# Two Helices against a DUF7344 Protein: Worked Replacements

The target is a DUF7344 domain-containing protein from Haladaptatus, possibly one domain of a longer chain. The binder is a minibinder of 63 residues.

Target sequence: MQSSNDLNHRGTSDNRNRIISVEDVFEVLTAPERRAVLYVLCRRQKPMAVEELSEDVASVQIGNARDTPERLITSLRHVHLPKLEQFSLVQYDCDSNSVEINRLPLRLKRYLRFTAEDELGVCSEDATA

Starting binder sequence: SLSREEMRRLMFQGLDRYKKLKEELDELEEHGEHHSEDRIRRIRRRMRRIAAAMEIVLEAWLQ

A model of the two together, with the target as the first chain:
């Protein structure tokens, strides 16, 4: 994967971060842990400590093998949160142990709504019609 | 026509196949054998085809 397309040549906080390739969407969404992280952070809309996030992600119970709490938080810290930050989907501060959702690109939100309707069994987006 | 449940199954099957191809691709790129270049190209093409097919499923689901 060429992370060079995420270089800081352009501002990362404006509407331009709303463009994501379909291949990048799939790289993000292949892990149920990353989908669960996005579900939790989108609901919360506030910074979360990684330990708190890990507990909420575990409670989503998306159908993969159940990791121990220790394995889950380790994979969030070292694999999943860095991956999400690589695509500018979250702000992850390892020093303060804090993570916060960014504004998500529309293409990603559409796929995420698709997966959420199946995995969560609740269509909360109907309430915002 | 496909039901929303069938579209959902196609999407998750596509995600799973994409994940497996990505894992194979990462292994080949890490080991870097000369003959791996043709296989890498074929895997990348298949990943693009899966992603394109899933875009069609998403567009149908949004209708």
């Amino acid at each position: 994967m060429q992370s060079s397309n995420d270089l800081n040549h352009r501002g990362t906080s404006d509407n331009r971060n709303r463009i994501i390739s379909v291949e990048d969407v799939f790289e993000v969404l292949t892990a149920p842990e990353r989908r669960a992280v996005l579900y939790v952070l989108c609901r919360r809309q506030k910074p979360m400590a990684v330990e708190e996030l890990s507990e909420d992600v575990a409670s989503v119970q998306i159908g993969n093998a159940r990791d121990t709490p220790e394995r889950l938080i380790t994979s969030l810290r070292h694999v999943h949160l860095p991956k999400l930050e690589q695509f500018s989907l979250v702000q992850y501060d390892c020093d303060s142990n804090s993570v916060e959702i960014n504004r998500l690109p529309l293409r990603l939100k559409r796929y995420l709504r698709f997966t959420a309707e199946d995995e969560l069994g609740v269509c909360s987006e109907d309430a915002t019609a | 026509s496909l039901s929303r449940e069938e579209m959902r199954r196609l999407m998750f099957q596509g995600l799973d196949r994409y994940k497996k191809l990505k894992e194979e691709l990462d292994e080949l790129e890490e080991h870097g054998e000369h003959h791996s270049e043709d296989r890498i190209r074929r895997i990348r093409r298949r990943m693009r085809r899966i992603a394109a097919a899933m875009e069609i499923v998403l567009e149908a689901w949004l209708q």

## The site

The binder lies against helical parts of the target. One region of the site includes Val22, Glu23, Phe26, Glu27, Leu29 and Thr30. Another runs from Arg107 through Arg110, Tyr111, Arg113 and Phe114 to Glu117, Asp118 and Glu119. The surface therefore mixes greasy and aromatic side chains with basic and acidic ones. The binder meets it with two helices, called helix 1 and helix 2 below.

All structures and outcomes here are computed, and no binding label rests on a laboratory measurement.

Each candidate is compared with the parent, the best-scoring design so far. A replacement is carried forward only when its candidate becomes the new parent.

## Trp61Ile

Binder residue 61 sits near the end of helix 2. What happens when its large aromatic side chain becomes a smaller, branched aliphatic one?

Prediction: the candidate scores far below the parent, which is kept. In the parent, Trp61 lies against target Arg113, Phe114 and Glu117; Ile61 keeps only Phe114. Nearby, binder Val57 also loses Phe114, while Ala51 gains contact with Glu23 and Phe26. A likely reason is size: isoleucine is too small to cover what the tryptophan covers.

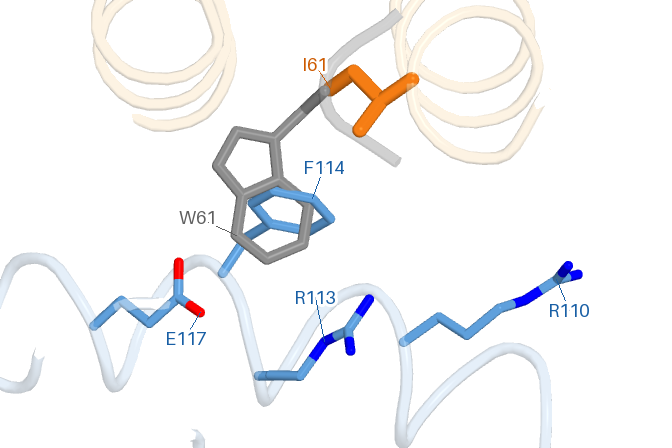
Trp61Ile in close-up, with the old side chain in gray, the new one in orange and target residues Arg110, Arg113, Phe114 and Glu117 in blue. Throughout, dashed lines are the polar contacts of just the one model drawn; some don't hold up in repeat predictions, and the text doesn't count them.

## Phe12Tyr

Binder residue 12 is on helix 1. Tyrosine keeps the aromatic ring of phenylalanine and adds a hydroxyl group. Does the interface accept it?

Prediction: this replacement is strongly disfavored by the calculation, and the parent stays. Phe12 rests on target Thr115, Asp118 and Glu119. The model cannot place the tyrosine version with confidence, so its contacts offer no explanation for the drop.

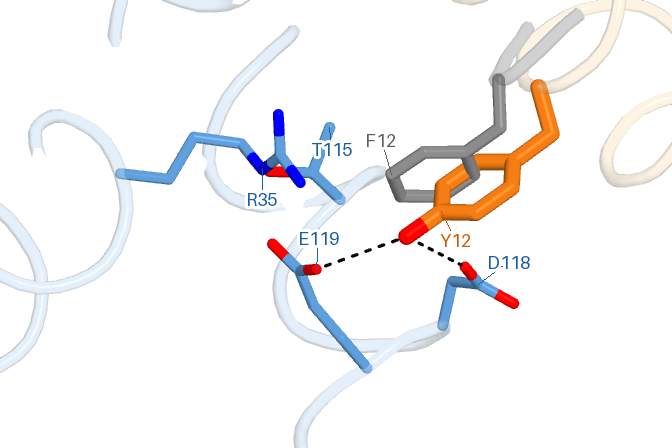
Phe12Tyr in close-up, with target residues Arg35, Thr115, Asp118 and Glu119.

## Met7Gln

Residue 7 lies near the start of the binder's helix 1. Here a greasy side chain gives way to a polar one of similar length. Is that a gain or a loss?

Prediction: the candidate scores above the parent and takes its place, so Gln7 is carried forward. Both side chains make only marginal contact with target Phe114, so the contacts do not account for the improvement. Perhaps a polar side chain simply suits a position that is so little buried by the target.

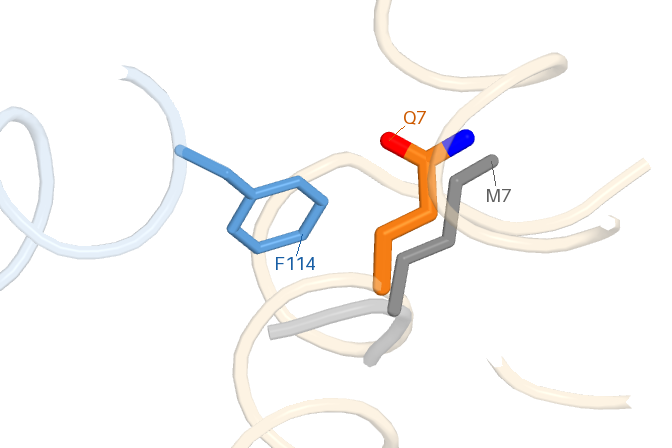
Met7Gln in close-up, with target residue Phe114.

## Ala51Val and Leu58Ile

Both positions are on helix 2 of the binder. One replacement adds bulk, and the other changes where a side chain of equal size branches. How does the pair fare?

Prediction: predicted binding is much weaker, and the parent remains. Val51 keeps the target Val22 contact of Ala51 and adds Phe26. Ile58 holds Tyr111 and Phe114 but gives up Arg110. Around them, Met11 exchanges Tyr111 for Phe26, Tyr18 loses Phe26, and Glu55 loses its salt bridge with Arg107. The changed shapes may disturb the fit of these neighbors, but the pair cannot show which replacement is responsible.

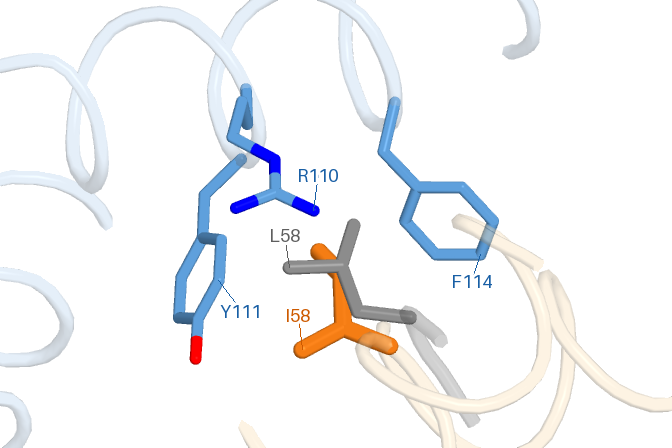
Leu58Ile in close-up, with target residues Arg110, Tyr111 and Phe114.

## Phe12Gln

Back at residue 12 on helix 1, the aromatic ring is now removed altogether and an uncharged polar chain takes its place. Can glutamine do the job?

Prediction: the candidate falls far below the parent, which does not change. Phe12's contacts with target Thr115 and Glu119 disappear, leaving Gln12 with a faint touch on Asp118. Elsewhere, binder Arg48 gains contact with Glu23. The likely cost is the loss of a broad, greasy ring for a polar chain that finds little to hold.

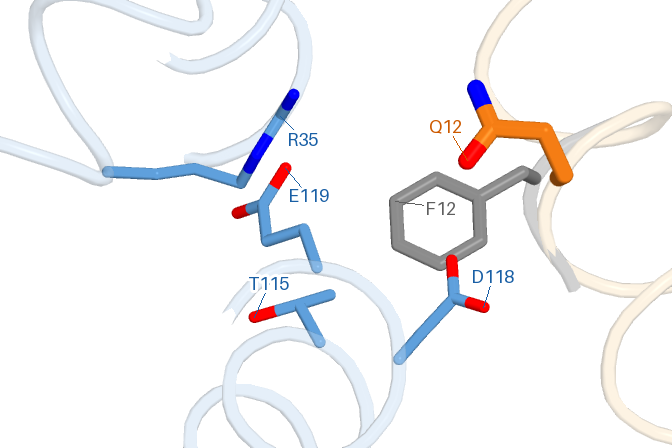
Phe12Gln in close-up, with target residues Arg35, Thr115, Asp118 and Glu119.

## Met54Val

Residue 54 is on helix 2. Valine stays hydrophobic but is shorter and branched. Does the interface notice?

Prediction: the replacement is disfavored by the calculation, so Met54 stays. Both side chains sit against target Phe26. The differences are in the neighbors: Leu15 loses Leu29, while Glu55 loses contact with Val22 and the hydrogen bond from its backbone to Tyr111. The lower score may reflect these losses more than anything valine itself does.

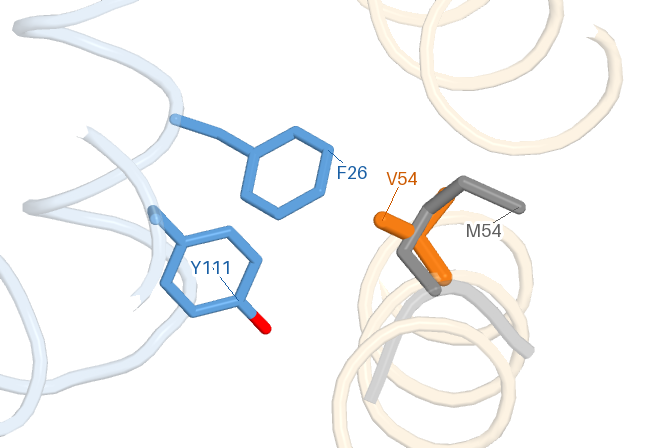
Met54Val in close-up, with target residues Phe26 and Tyr111.

## Lys22Pro and Glu59Lys

Lys22 is on the binder's helix 1 and Glu59 on helix 2. One replacement brings in proline, and the other reverses a charge. What does the combination do?

Prediction: the candidate scores far below the parent, which is retained. Lys22 has only a light contact with target Glu27, and Glu59 has no steady one. Neither new residue is placed with confidence, so contacts cannot explain the result. Proline often disrupts helices, which may contribute, but the two effects are not separated.

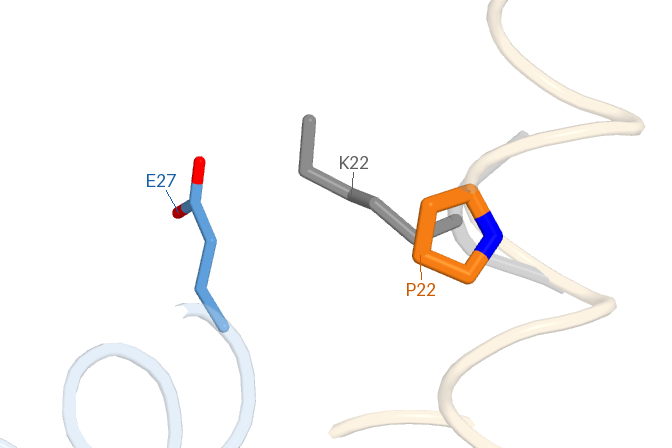
Lys22Pro in close-up, with target residue Glu27.

## Lys19Phe

Residue 19 is on helix 1. A long, positively charged side chain becomes a flat aromatic one. Is extra greasy surface useful here?

Prediction: predicted binding is far weaker, and Lys19 stays in the parent. Both side chains lie against target Thr30, so the listed contacts do not reveal the cause. One possibility is that the position favors a charged, water-friendly side chain over a large hydrophobic one.

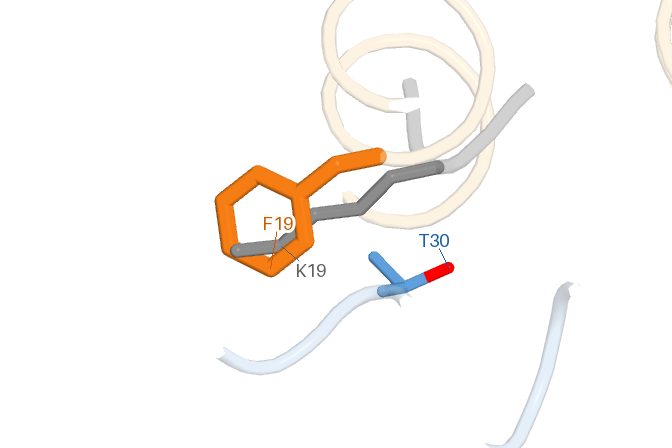
Lys19Phe in close-up, with target residue Thr30.

## Glu55Lys

Residue 55 is on helix 2 of the binder. This replacement turns a negative side chain into a positive one. How does the site respond?

Prediction: the calculation disfavors the candidate by a wide margin, and the parent holds. Glu55 forms a salt bridge with target Arg107, hydrogen-bonds to Tyr111 through both side chain and backbone, and touches Val22. Lys55 has no reliable modelled position. The charge reversal is still a plausible cause, since lysine cannot form a salt bridge with an arginine.

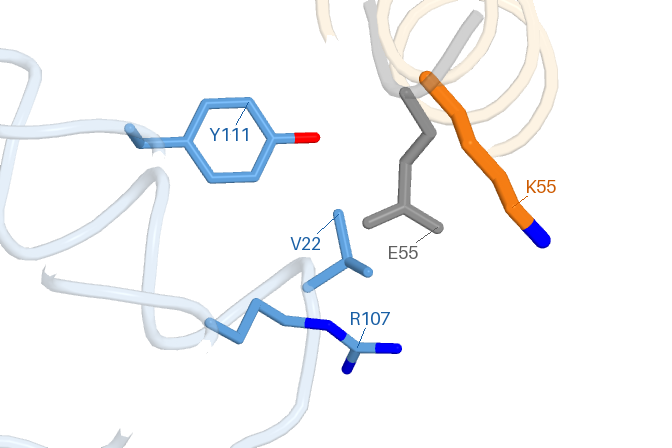
Glu55Lys in close-up, with the variant laid onto the earlier design's pose beside target residues Val22, Arg107 and Tyr111.

## Glu55Gln

Glutamine has nearly the shape of glutamate but no charge. Is shape enough at residue 55?

Prediction: no, the candidate scores below the parent, and Glu55 is kept. Gln55 retains the backbone hydrogen bond to target Tyr111, but the side chain's own hydrogen bond, its contacts with Val22 and Tyr111, and the salt bridge with Arg107 are gone. Loss of the negative charge is the simplest explanation, as a neutral side chain cannot make that salt bridge.

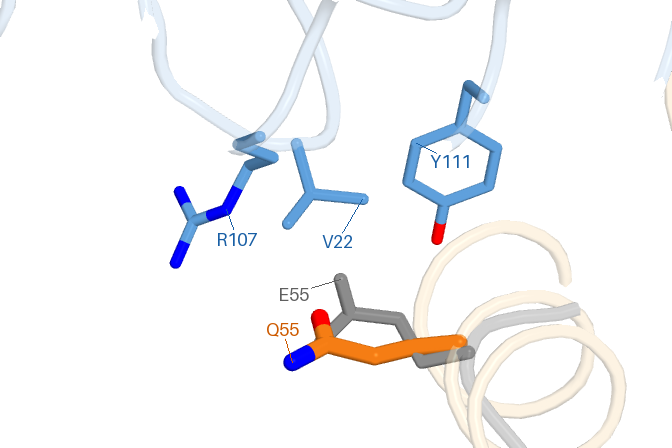
Glu55Gln in close-up, with target residues Val22, Arg107 and Tyr111.

## Arg8His

Residue 8 is on helix 1, facing an acidic part of the target. Histidine is shorter than arginine and less strongly basic. Which does the site prefer?

Prediction: histidine is favored by the calculation, and the candidate becomes the parent, now carrying Gln7 and His8. Arg8 touches target Phe114 and Asp118 and forms a salt bridge with Glu117. His8 gives up that salt bridge but hydrogen-bonds to both Glu117 and Asp118 while resting on them and on Phe114. Binder Gln7 also settles more firmly against Phe114. The compact polar ring may serve both acids at once, which would offset the lost salt bridge.

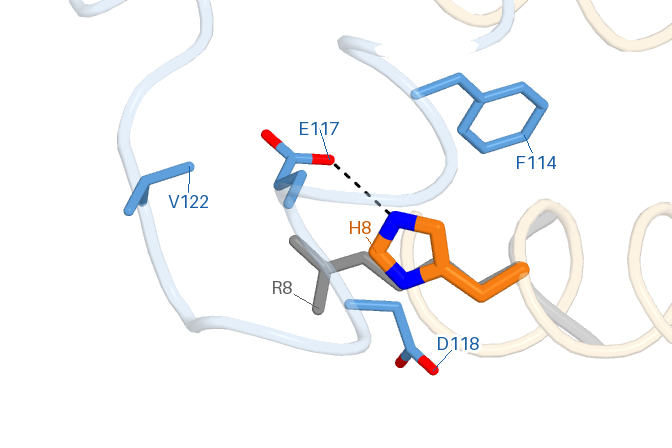
Arg8His in close-up, with target residues Phe114, Glu117, Asp118 and Val122.

## Phe12Tyr, on the new parent

The tyrosine replacement returns, this time with His8 nearby on the same helix. Does the new setting change the answer?

Prediction: the candidate still scores below its parent, though not by the wide margin seen earlier, and Phe12 stays. Tyr12 now has a confident position. It keeps the contacts with target Thr115, Asp118 and Glu119, and its side chain adds hydrogen bonds to Asp118 and to the backbone of Thr115. Meanwhile His8 loses its hydrogen bond to Asp118, and Leu15 loses Thr30. The new polar contacts may not repay those losses.

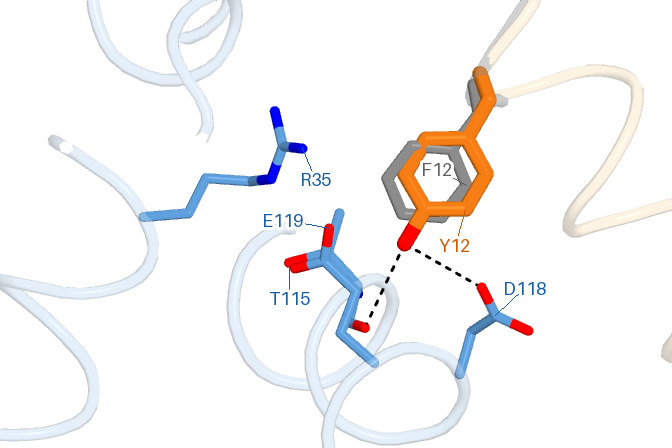
Phe12Tyr on the new parent in close-up, with target residues Arg35, Thr115, Asp118 and Glu119.

## Glu55Lys, on the new parent

The charge reversal at residue 55 is also repeated on the new parent. Is lysine any better tolerated?

Prediction: predicted binding is again weaker than the parent's, and Glu55 remains. Lys55 is now placed, and it loses the glutamate's contacts with target Val22 and Tyr111, including both hydrogen bonds. Its positive charge sits close to that of Arg107, so repulsion in place of attraction is a reasonable inference.

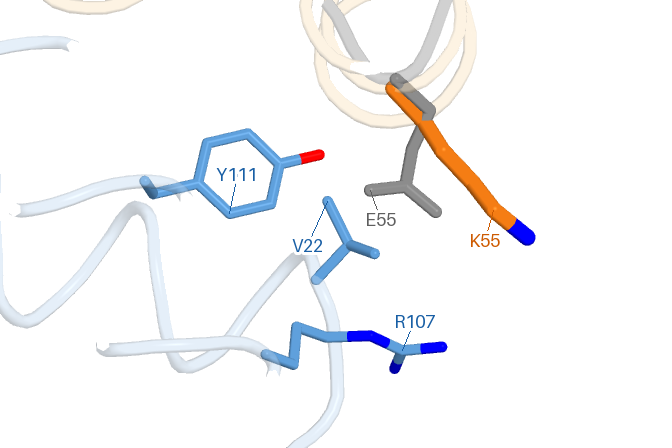
Glu55Lys on the new parent in close-up, with target residues Val22, Arg107 and Tyr111.

## Gly14Ala and Met54Gly

Residue 14 on helix 1 gains a methyl group, while residue 54 on helix 2 loses its whole side chain. What is the combined effect?

Prediction: the candidate scores above the parent and replaces it, so both changes are carried forward. Ala14 rests on target Phe26, which Gly14 only grazes. Gly54 keeps just a trace of contact with Phe26 and Tyr111. Binder Ala51 gains Glu23 and Phe26, and Arg48 gains Glu23, while Leu15 loses Thr30. Smaller bulk at 54 may let neighbors approach Phe26, but the gain belongs to the pair, not to either replacement alone.

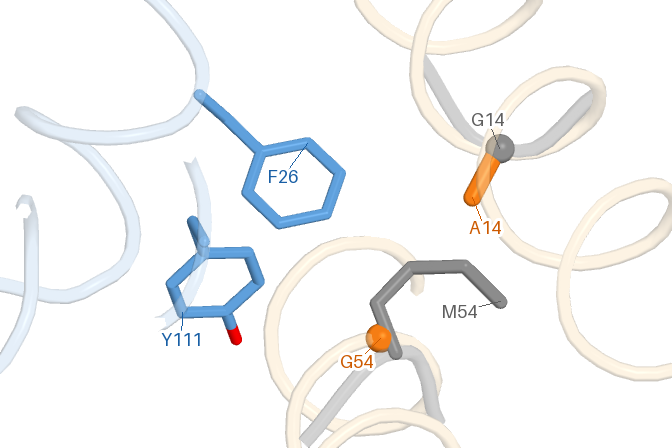
Gly14Ala and Met54Gly in close-up, with target residues Phe26 and Tyr111.

## Leu58Arg

Residue 58, on helix 2, changes from a greasy side chain to a long, positive one. Can arginine replace leucine here?

Prediction: the calculation disfavors it, and the parent keeps Leu58. Both side chains touch target Arg110, Tyr111 and Phe114, so contact is not what is lost. Arg58, however, brings a positive charge close to that of Arg110, and this repulsion probably weighs against it.

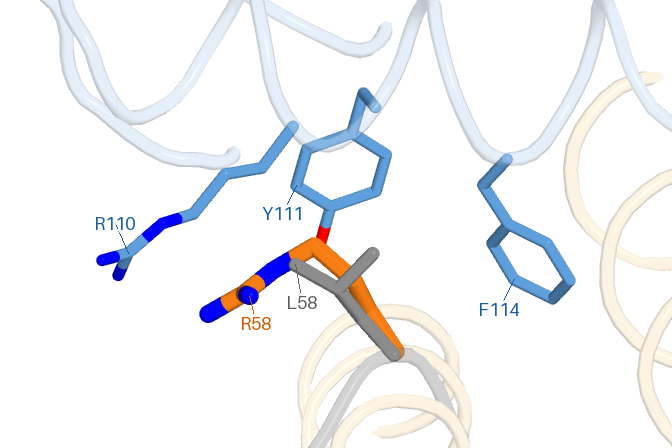
Leu58Arg in close-up, with target residues Arg110, Tyr111 and Phe114.

## Ile50Leu

Residue 50 is on helix 2. Isoleucine and leucine are equally large and differ only in branching. Does the difference matter?

Prediction: hardly, as the candidate scores level with the parent, which is retained. Either side chain only skims target Phe26. Binder Met11 gains contact with Phe26, without a visible benefit to the score. Such a similar side chain with so little contact would be expected to change little.

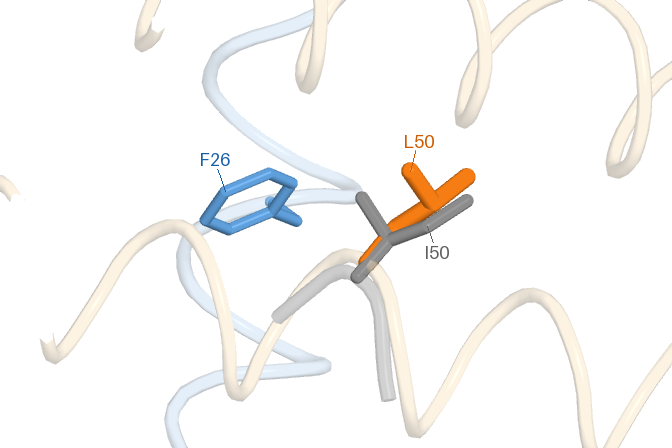
Ile50Leu in close-up, with target residue Phe26.

## The final design

The overall best is the parent that carries Met7Gln, Arg8His, Gly14Ala and Met54Gly. It scores far above the starting design, and its interface is modelled with confidence.

Final binder sequence: SLSREEQHRLMFQALDRYKKLKEELDELEEHGEHHSEDRIRRIRRRMRRIAAAGEIVLEAWLQ

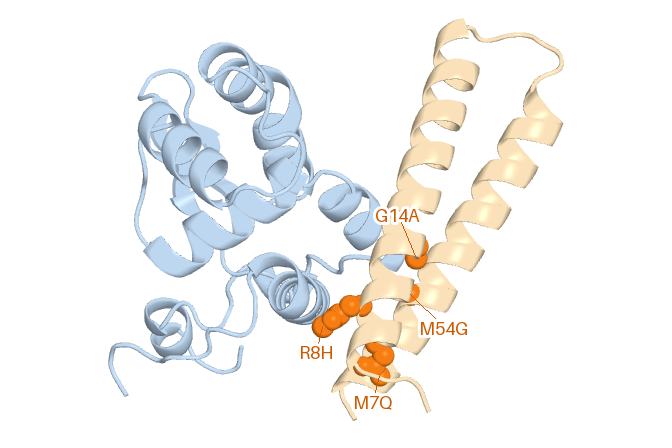
The whole final complex, with the target in pale blue, the binder in pale orange and the side chains that differ from the start as orange spheres.

## What this target wants from a binder

The predictions favor a greasy, well-filled contact on target Phe114 and its neighbors. Binder Trp61 is much preferred to isoleucine, and Leu58 to arginine, whose charge lies near Arg110. Leu58 also did poorly as isoleucine, but only alongside Ala51Val, so that verdict is shared. Position 12 calls for phenylalanine: glutamine loses most of the contact, and tyrosine scores lower on both parents even when it gains hydrogen bonds.

Charge must match its surroundings. Binder Glu55 answers target Arg107, and neither neutral glutamine nor positive lysine replaces it. Opposite target Glu117 and Asp118, histidine at position 8 is preferred to arginine.

Around target Phe26, alanine at 14 with glycine at 54 is favored as a pair, whereas valine at 54, tried alone with Gly14, is not. At the edges, glutamine at 7 is preferred to methionine, and Lys19 to phenylalanine, though contacts explain neither. Position 50 seems indifferent between isoleucine and leucine. Proline at 22 is best avoided, with the caution that it was tested only together with Glu59Lys.